Design review of a helical minibinder for type-4 uracil-DNA glycosylase

The site on type-4 uracil-DNA glycosylase is a largely helical surface where hydrophobic side chains lie among charged and polar ones. A binder has to cover the greasy parts while paying for any polar group it takes out of water. Nothing here is measured: the structures are computed, and each binding change reflects a model's assessment of the variant's interface.

Target sequence: MSDINTCSDEIRACQLCALAKTRTLAVPGHGSVDAKILFVGEAPGANEDRQGIPFVGAAGQILDRMLKLIQLDRSAVFITNIVKCRPPNNRDPFPDEKEACSSYLDRQINMLNPYVIVPLGRHAASHWFPNEPISKIRAQPRQIGNLTLFPLYHPAAALHNGKLREAIQADFLKLGELLVTLSFNNRPTTRSTPEVTKDLYPSSDKTSSQMRML

Starting binder, 70 residues in three helices: DRRRRERMKREIRRLFRELRREMREMGDPEADRVARRIERLLEVVLEMDNEKIYRRFIEFLRRLIRRARR

In silico complex, binder last:
């Protein structure tokens, strides 16, 4: 089975759409291969393009603070975007660019097998919920097949609006509560499977085994 | 008001103590780790001084107690 690092190398060399001609560096994603939480933004910005790492600007600093609020950090999660290359002038990606790039996200989801996918902002959420405003669907678990989606406002929304900052904090607390609930439901059994034995908080792994619980 | 928030804070602490007792009775080796994560969320909730958040967290604790009793 291809690992997440092989997928990242393919993304770094990718020429499948026009964004490859204008990017500085592709931005595959960053985090733990054992992550049970996958954050998905829309596209890399200028800081991400220069560094090849997702969410490293001001919005990324807010994301880091929100993760800390619920006892997580970047090493415990995986962070990526719908498209892996920066659109010129930070425009929204075009539909053909999203389509060309979409197989990488599918592969990342399959390889990570996360318990929760967290689209960040309206544009990322529209990948799964194309006709729903983010304000209506945010911070509510939604099932699509075997995937749990938990859309949230983009962290950038907190930069200039104190009411949105409070809402984002409350939403991350709800995410923390969801993660506890999922760990409660995934308690070890006498016949556990490997996907059931992983921590929902996959920080430094001191207790890794098939029987581990979150 | 402030009195209502103080009553909700007391209820949150009471429910967490009840949940911790129920989790210990489950015999789950991960129970202490899960309880510590819940306690840290509780600390953040109590600092936010927000009645709506308190109400939601009370419901969350009640759901977990019901699950622990199964």
């Amino acid at each position: 089975m291809s690992d997440i690092n092989t997928c990242s190398d393919e993304i770094r060399a990718c020429q499948l759409c026009a964004l490859a001609k204008t990017r500085t560096l592709a931005v595959p994603g960053h985090g733990s291969v054992d992550a049970k939480i996958l954050f998905v933004g829309e596209a890399p910005g200028a800081n991400e393009d220069r560094q090849g790492i997702p969410f490293v600007g001001a919005a990324g600093q807010i994301l880091d603070r929100m993760l800390k609020l619920i006892q997580l950090d970047r090493s415990a999660v995986f962070i990526t975007n719908i498209v892996k290359c920066r659109p010129p002038n930070n425009r929204d990606p075009f539909p053909d660019e999203k389509e060309a790039c979409s197989s990488y996200l599918d592969r990342q989801i399959n390889m990570l097998n996360p318990y929760v996918i967290v689209p960040l902002g309206r544009h990322a959420a529209s990948h799964w919920f194309p006709n729903e405003p983010i304000s209506k669907i945010r911070a509510q678990p939604r099932q699509i097949g075997n995937l749990t989606l938990f859309p949230l406002y983009h962290p950038a929304a907190a930069l200039h609006n104190g009411k949105l900052r409070e809402a984002i904090q409350a939403d991350f607390l709800k995410l923390g509560e969801l993660l506890v609930t999922l760990s409660f439901n995934n308690r070890p059994t006498t016949r556990s499977t490997p996907e059931v034995t992983k921590d929902l908080y996959p920080s430094s792994d001191k207790t890794s085994s098939q029987m581990r619980m979150l | 008001d402030r009195r209502r928030r103080e009553r909700m804070k007391r209820e949150i602490r009471r429910l967490f103590r009840e949940l911790r007792r129920e989790m210990r009775e489950m015999g789950d080796p991960e129970a202490d780790r899960v309880a510590r994560r819940i306690e840290r969320l509780l600390e953040v909730v109590l600092e936010m001084d927000n009645e709506k958040i308190y109400r939601r967290f009370i419901e969350f604790l009640r759901r977990l107690i019901r699950r622990a009793r199964r």

Binder helix 2 runs past target L69, I70, Q71, L173 and V180. Helix 3 lays F57 and F60 against target E177, which also forms a salt bridge with binder R56. Target F184 is surrounded by binder M23, V34, L64, R67 and A68. Each variant is made from, and compared with, the best design so far, called the reference. Mutations always refer to the binder.

Binding after V45I is predicted to be weaker. In helix 2, V45 only grazes target L173, and the extra methylene of isoleucine makes fuller contact. The binder also moves, so the added bulk may cost more in overall fit than it earns locally.

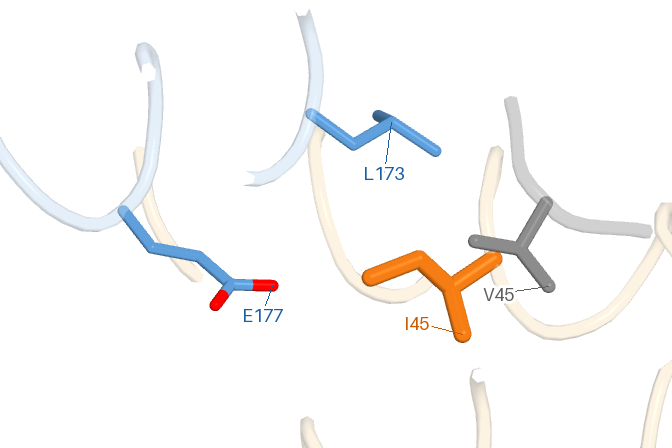
V45I near target L173 and E177, with the old side chain gray, the new one orange and target residues blue. These views use one predicted model apiece and draw its polar contacts as dashes; the text counts only contacts that most of the models share.

For F57L, the model calls binding greatly weakened. The F57 ring rests against target E177, and with leucine the binder cannot be placed reliably. Leucine is also hydrophobic, which suggests that the ring's size or flat shape matters.

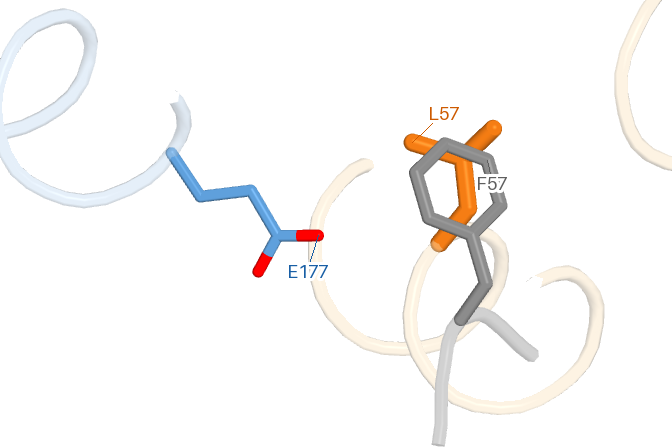
F57L beside target E177.

The complex bearing V44Y and F57M is likely far looser than the reference. V44 sits against target L69 and L173, and tyrosine is much bulkier, while methionine removes the ring from beside E177. No dependable arrangement emerges, and this pair alone cannot separate the two effects.

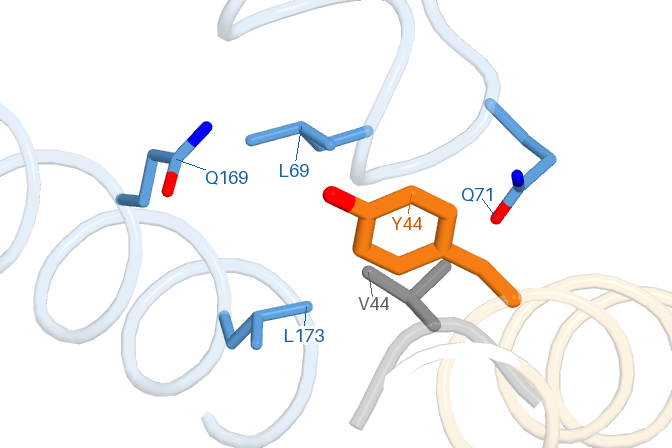
V44Y with target L69, Q71, Q169 and L173.

Binding after M48V and F60H is predicted to be much weaker. Valine shortens the helix 2 side chain that reaches target L173, and histidine puts a smaller, polar ring where F60 covers E177 and V180. Either could erode hydrophobic contact, but the binder's placement is too uncertain to tell.

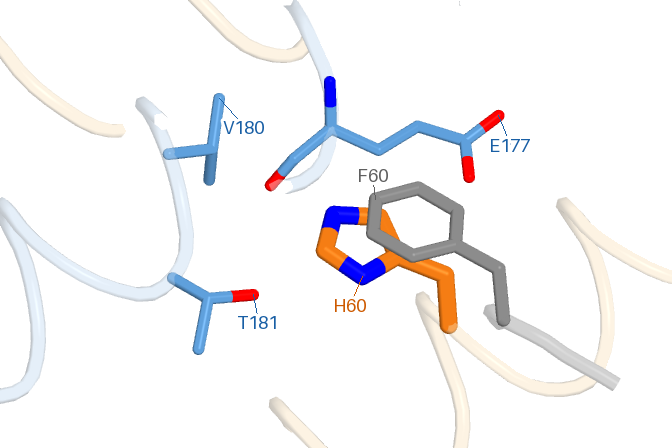
F60H with target E177, V180 and T181.

With F60Y alone, predicted binding falls sharply. Tyrosine stays against target E177 and adds a hydrogen bond to its backbone, but the V180 contact disappears. The new bond apparently does not repay the lost nonpolar contact and the cost of taking a hydroxyl out of water.

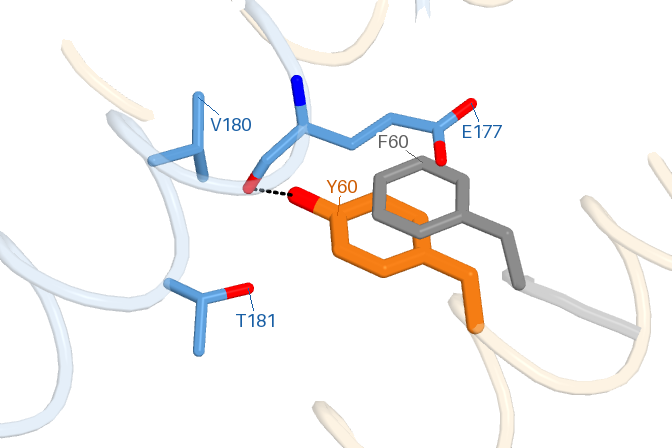
F60Y with target E177, V180 and T181.

The complex bearing D28I and R56K is likely much looser. Loop residue D28 brushes target R187 and P188, whereas isoleucine reaches F184 in a repositioned binder. Lysine keeps the charge of R56 but holds neither its E177 salt bridge nor its K174 contact. The loss cannot be assigned to either mutation alone.

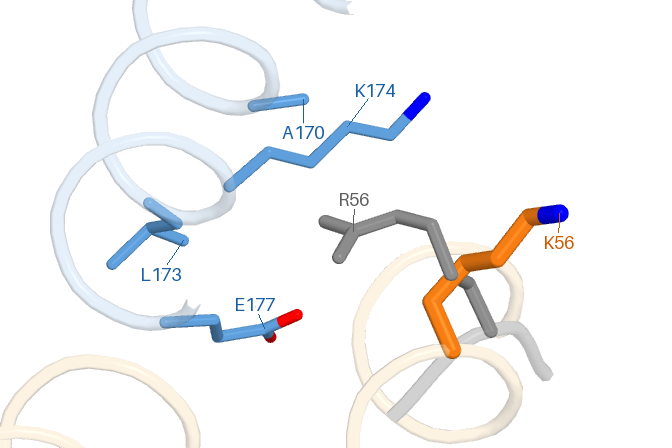
R56K with target A170, L173, K174 and E177.

Binding after R40T is predicted to be weaker. Both residues touch target Q71 from helix 2, but the binder settles differently with the short, branched threonine. The retained contact does not explain the decline.

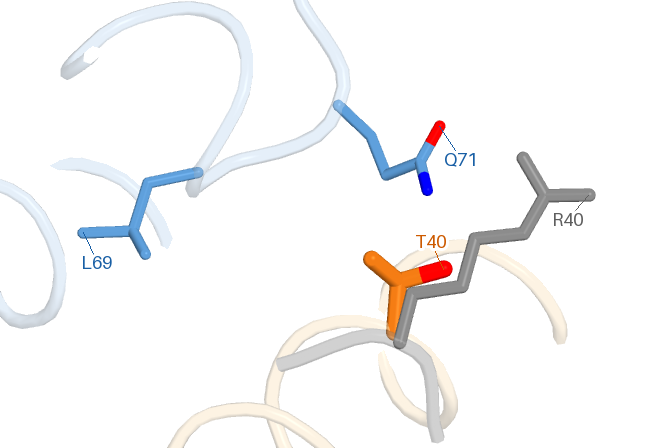
R40T with target L69 and Q71.

For F57N, the computed call is a large loss of binding. A small polar amide replaces the ring against target E177, and the model finds no convincing placement. Asparagine could in principle hydrogen-bond to glutamate, but that seems no substitute for a broad aromatic surface.

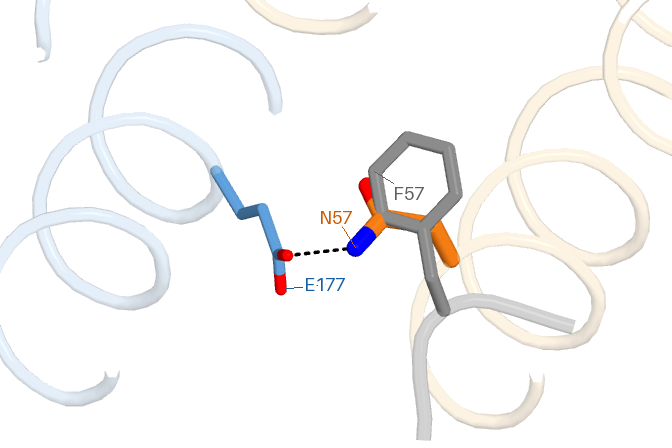
F57N beside target E177.

The complex bearing R37N is likely looser than the reference. R37 in helix 2 only skims target Q71, while asparagine meets Y201 as the binder moves. Binder L41 leaves target I70, and V44 leaves L173. R56 loses its salt bridge and lies close to the like-charged K174. These indirect losses plausibly outweigh the new contact.

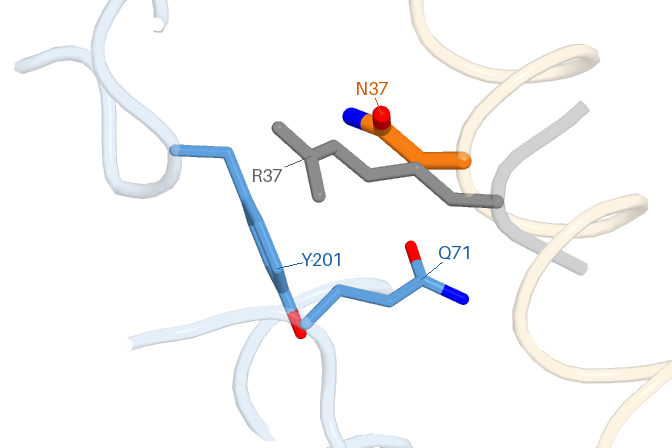
R37N with target Q71 and Y201.

Binding after M23L is predicted to be about the same. Leucine in helix 1 meets target F184 as methionine does, so either nonpolar side chain seems adequate here. M23 stays.

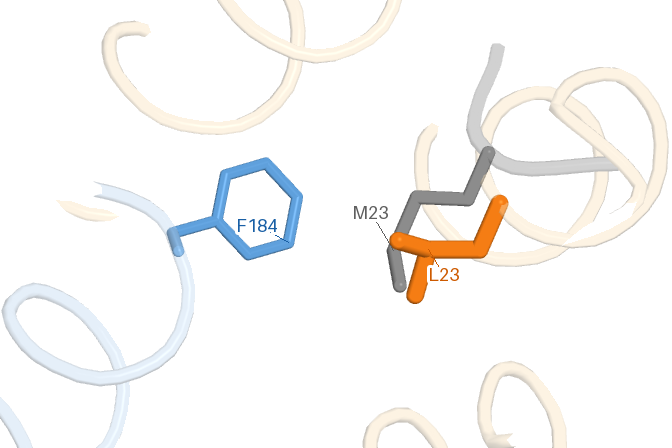
M23L beside target F184.

With F57M alone, modelled binding is greatly weakened. Methionine hardly reaches target E177, the binder shifts, and the L41 contact with I70 and the V44 contact with L173 both go. The ring may therefore help seat the neighbouring helix too. Since this mutation is so costly by itself, its earlier pairing says little about V44Y.

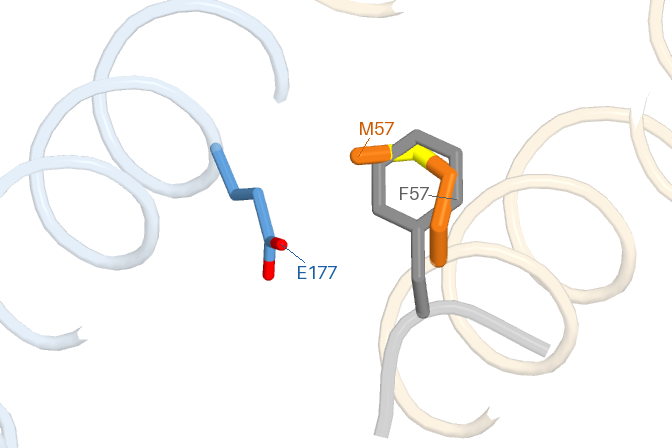
F57M beside target E177.

The complex bearing L41Q is likely looser. Glutamine in helix 2 still touches target I70, and binder I53 picks up L173 while V44 lets go of it. An amide is probably a poorer partner than leucine for the hydrocarbon side chain of I70.

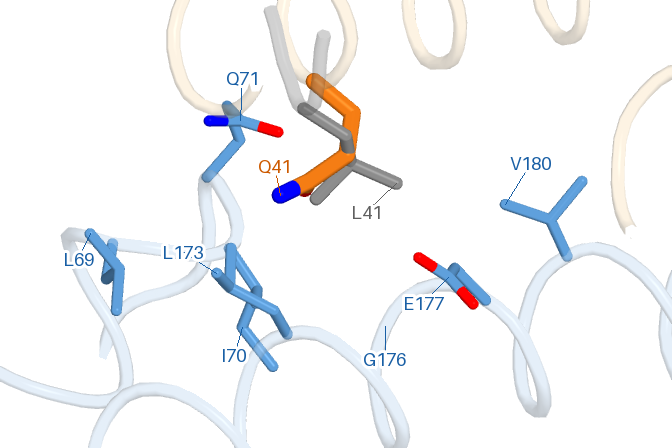
L41Q among target residues including I70, G176, E177 and V180.

Binding after V44S is predicted to be stronger. Serine gives up valine's contact with target L173 but stays against L69, and it hydrogen-bonds to both the L69 backbone and Q71. Binder I53 now meets L173, M48 reaches Q169, and R56 bonds to the A170 backbone. The small hydroxyl side chain appears to satisfy polar groups while letting its neighbours settle in. This variant becomes the reference.

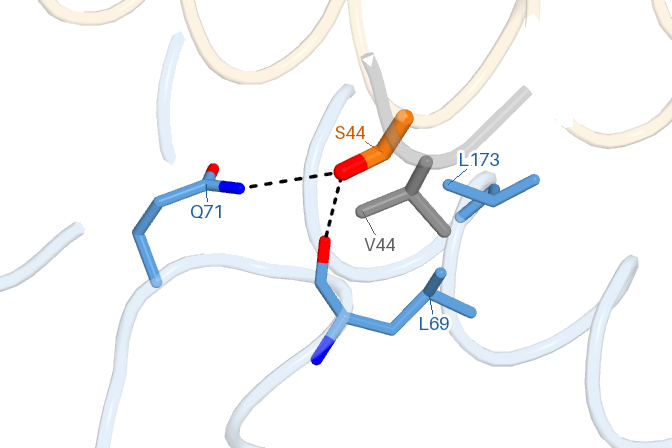
V44S with target L69, Q71 and L173.

For R37Q, the predicted call is essentially unchanged. R37 has no persistent partner in this reference, and glutamine finds target V180. The binder shifts, however, and R56 loses its bond to the A170 backbone. Gain and loss may cancel, and R37 is kept.

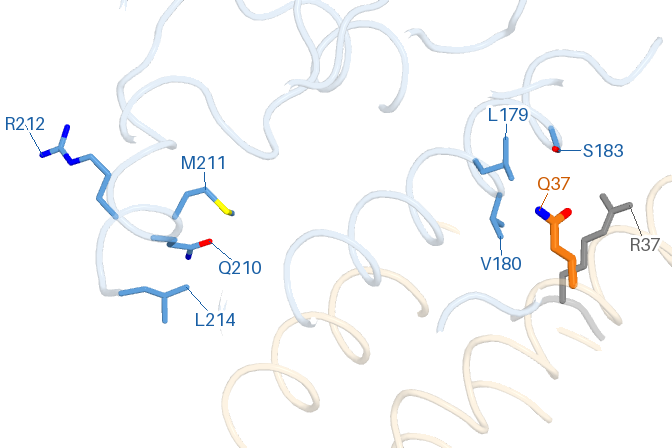
R37Q with nearby target residues including L179, V180 and S183.

The complex bearing E30G and R56N is likely tighter than the reference. Near the start of helix 2, E30 grazes target R187, and glycine lightly touches R187 and P188. Asparagine trades the salt bridge and the A170 and K174 contacts of R56 for a hydrogen bond to E177. As the binder moves, its D28 meets target T189, P29 meets P188, and V34 meets S183. Glycine may allow a closer approach to the target loop, and asparagine removes a positive charge near K174, but neither effect is isolated. Both mutations are carried forward.

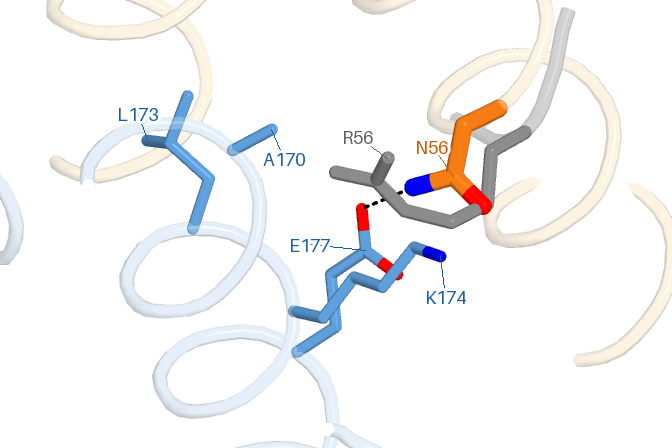
R56N with target A170, L173, K174 and E177.

Binding after I38A is predicted to be stronger. I38 in helix 2 presses against target V180, which alanine scarcely reaches. Binder A68 regains contact with F184, while N56 loses its bond to E177. The smaller side chain may let the helices seat better, though the contacts alone do not explain the gain. The reference now includes A38.

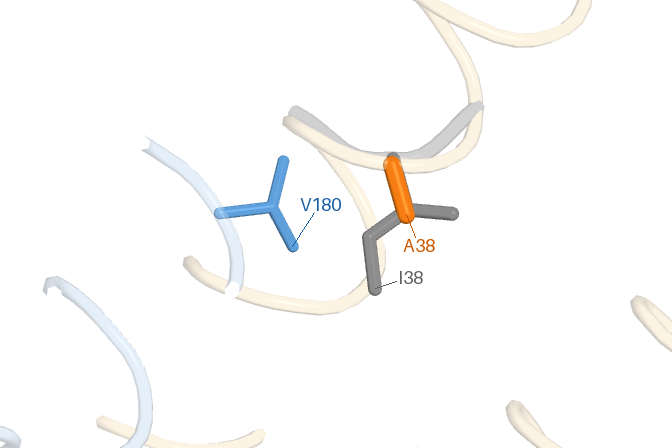
I38A beside target V180, with the old binder superimposed on the new pose.

For S44P together with F60Y, the model calls binding weakened. Proline still touches target L69 but loses both of serine's hydrogen bonds, and it tends to disrupt helices. Tyrosine bonds to the E177 backbone and to the backbone and side chain of T181, yet again leaves V180. Binder A38 moves against V180, and I53 loses A170. Both mutations are plausible liabilities, although only F60Y has been tested alone, in the starting design.

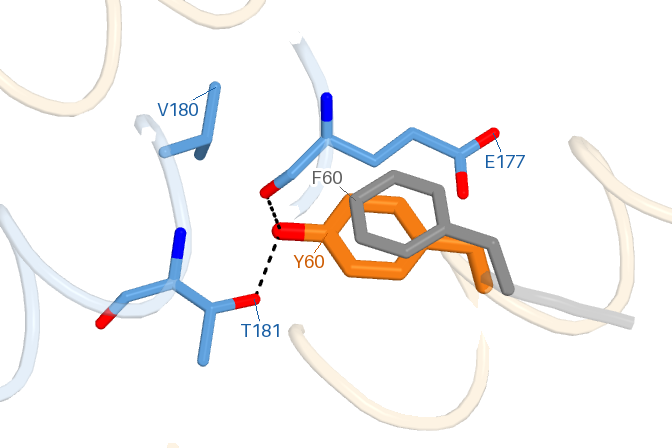
F60Y with target E177, V180 and T181.

The best design overall carries E30G, I38A, V44S and R56N. It is predicted to bind far better than the start, with a confidently modelled interface.

Final binder: DRRRRERMKREIRRLFRELRREMREMGDPGADRVARRAERLLESVLEMDNEKIYRNFIEFLRRLIRRARR

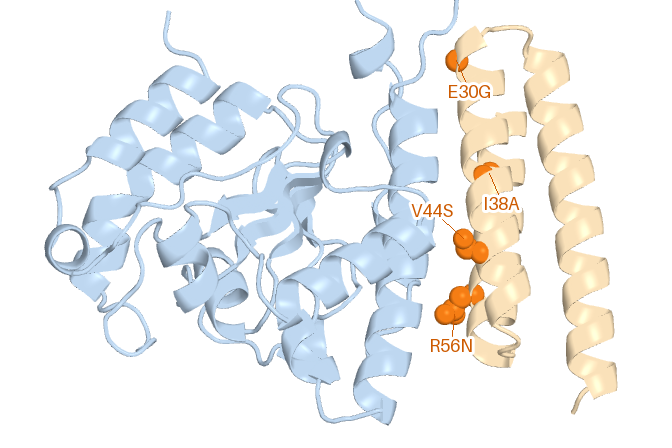
The final complex, with the target pale blue, the binder pale orange and the side chains that differ from the start as orange spheres.

The predictions favor phenylalanine at binder positions 57 and 60, lying over target E177 and, for F60, V180. They also favor nonpolar cover for the target's hydrophobic residues: L41 on I70, M48 and I53 on L173, and M23, M26, V34, L64 and A68 around F184. Of that last group only position 23 is varied, and it accepts leucine. Helix 2 does best with serine at 44, bonding to the L69 backbone and Q71, and with alanine rather than isoleucine at 38. G30 and N56 are supported only as a pair, but they show that the E177 salt bridge is dispensable in the model.

The predictions argue against removing the ring at 57, adding a hydroxyl at 60, putting an amide at 41 or enlarging V45 to isoleucine. They also disfavor threonine at 40 and asparagine at 37, where glutamine is tolerated. A new contact on this target is best judged by what it does to the rest of the interface.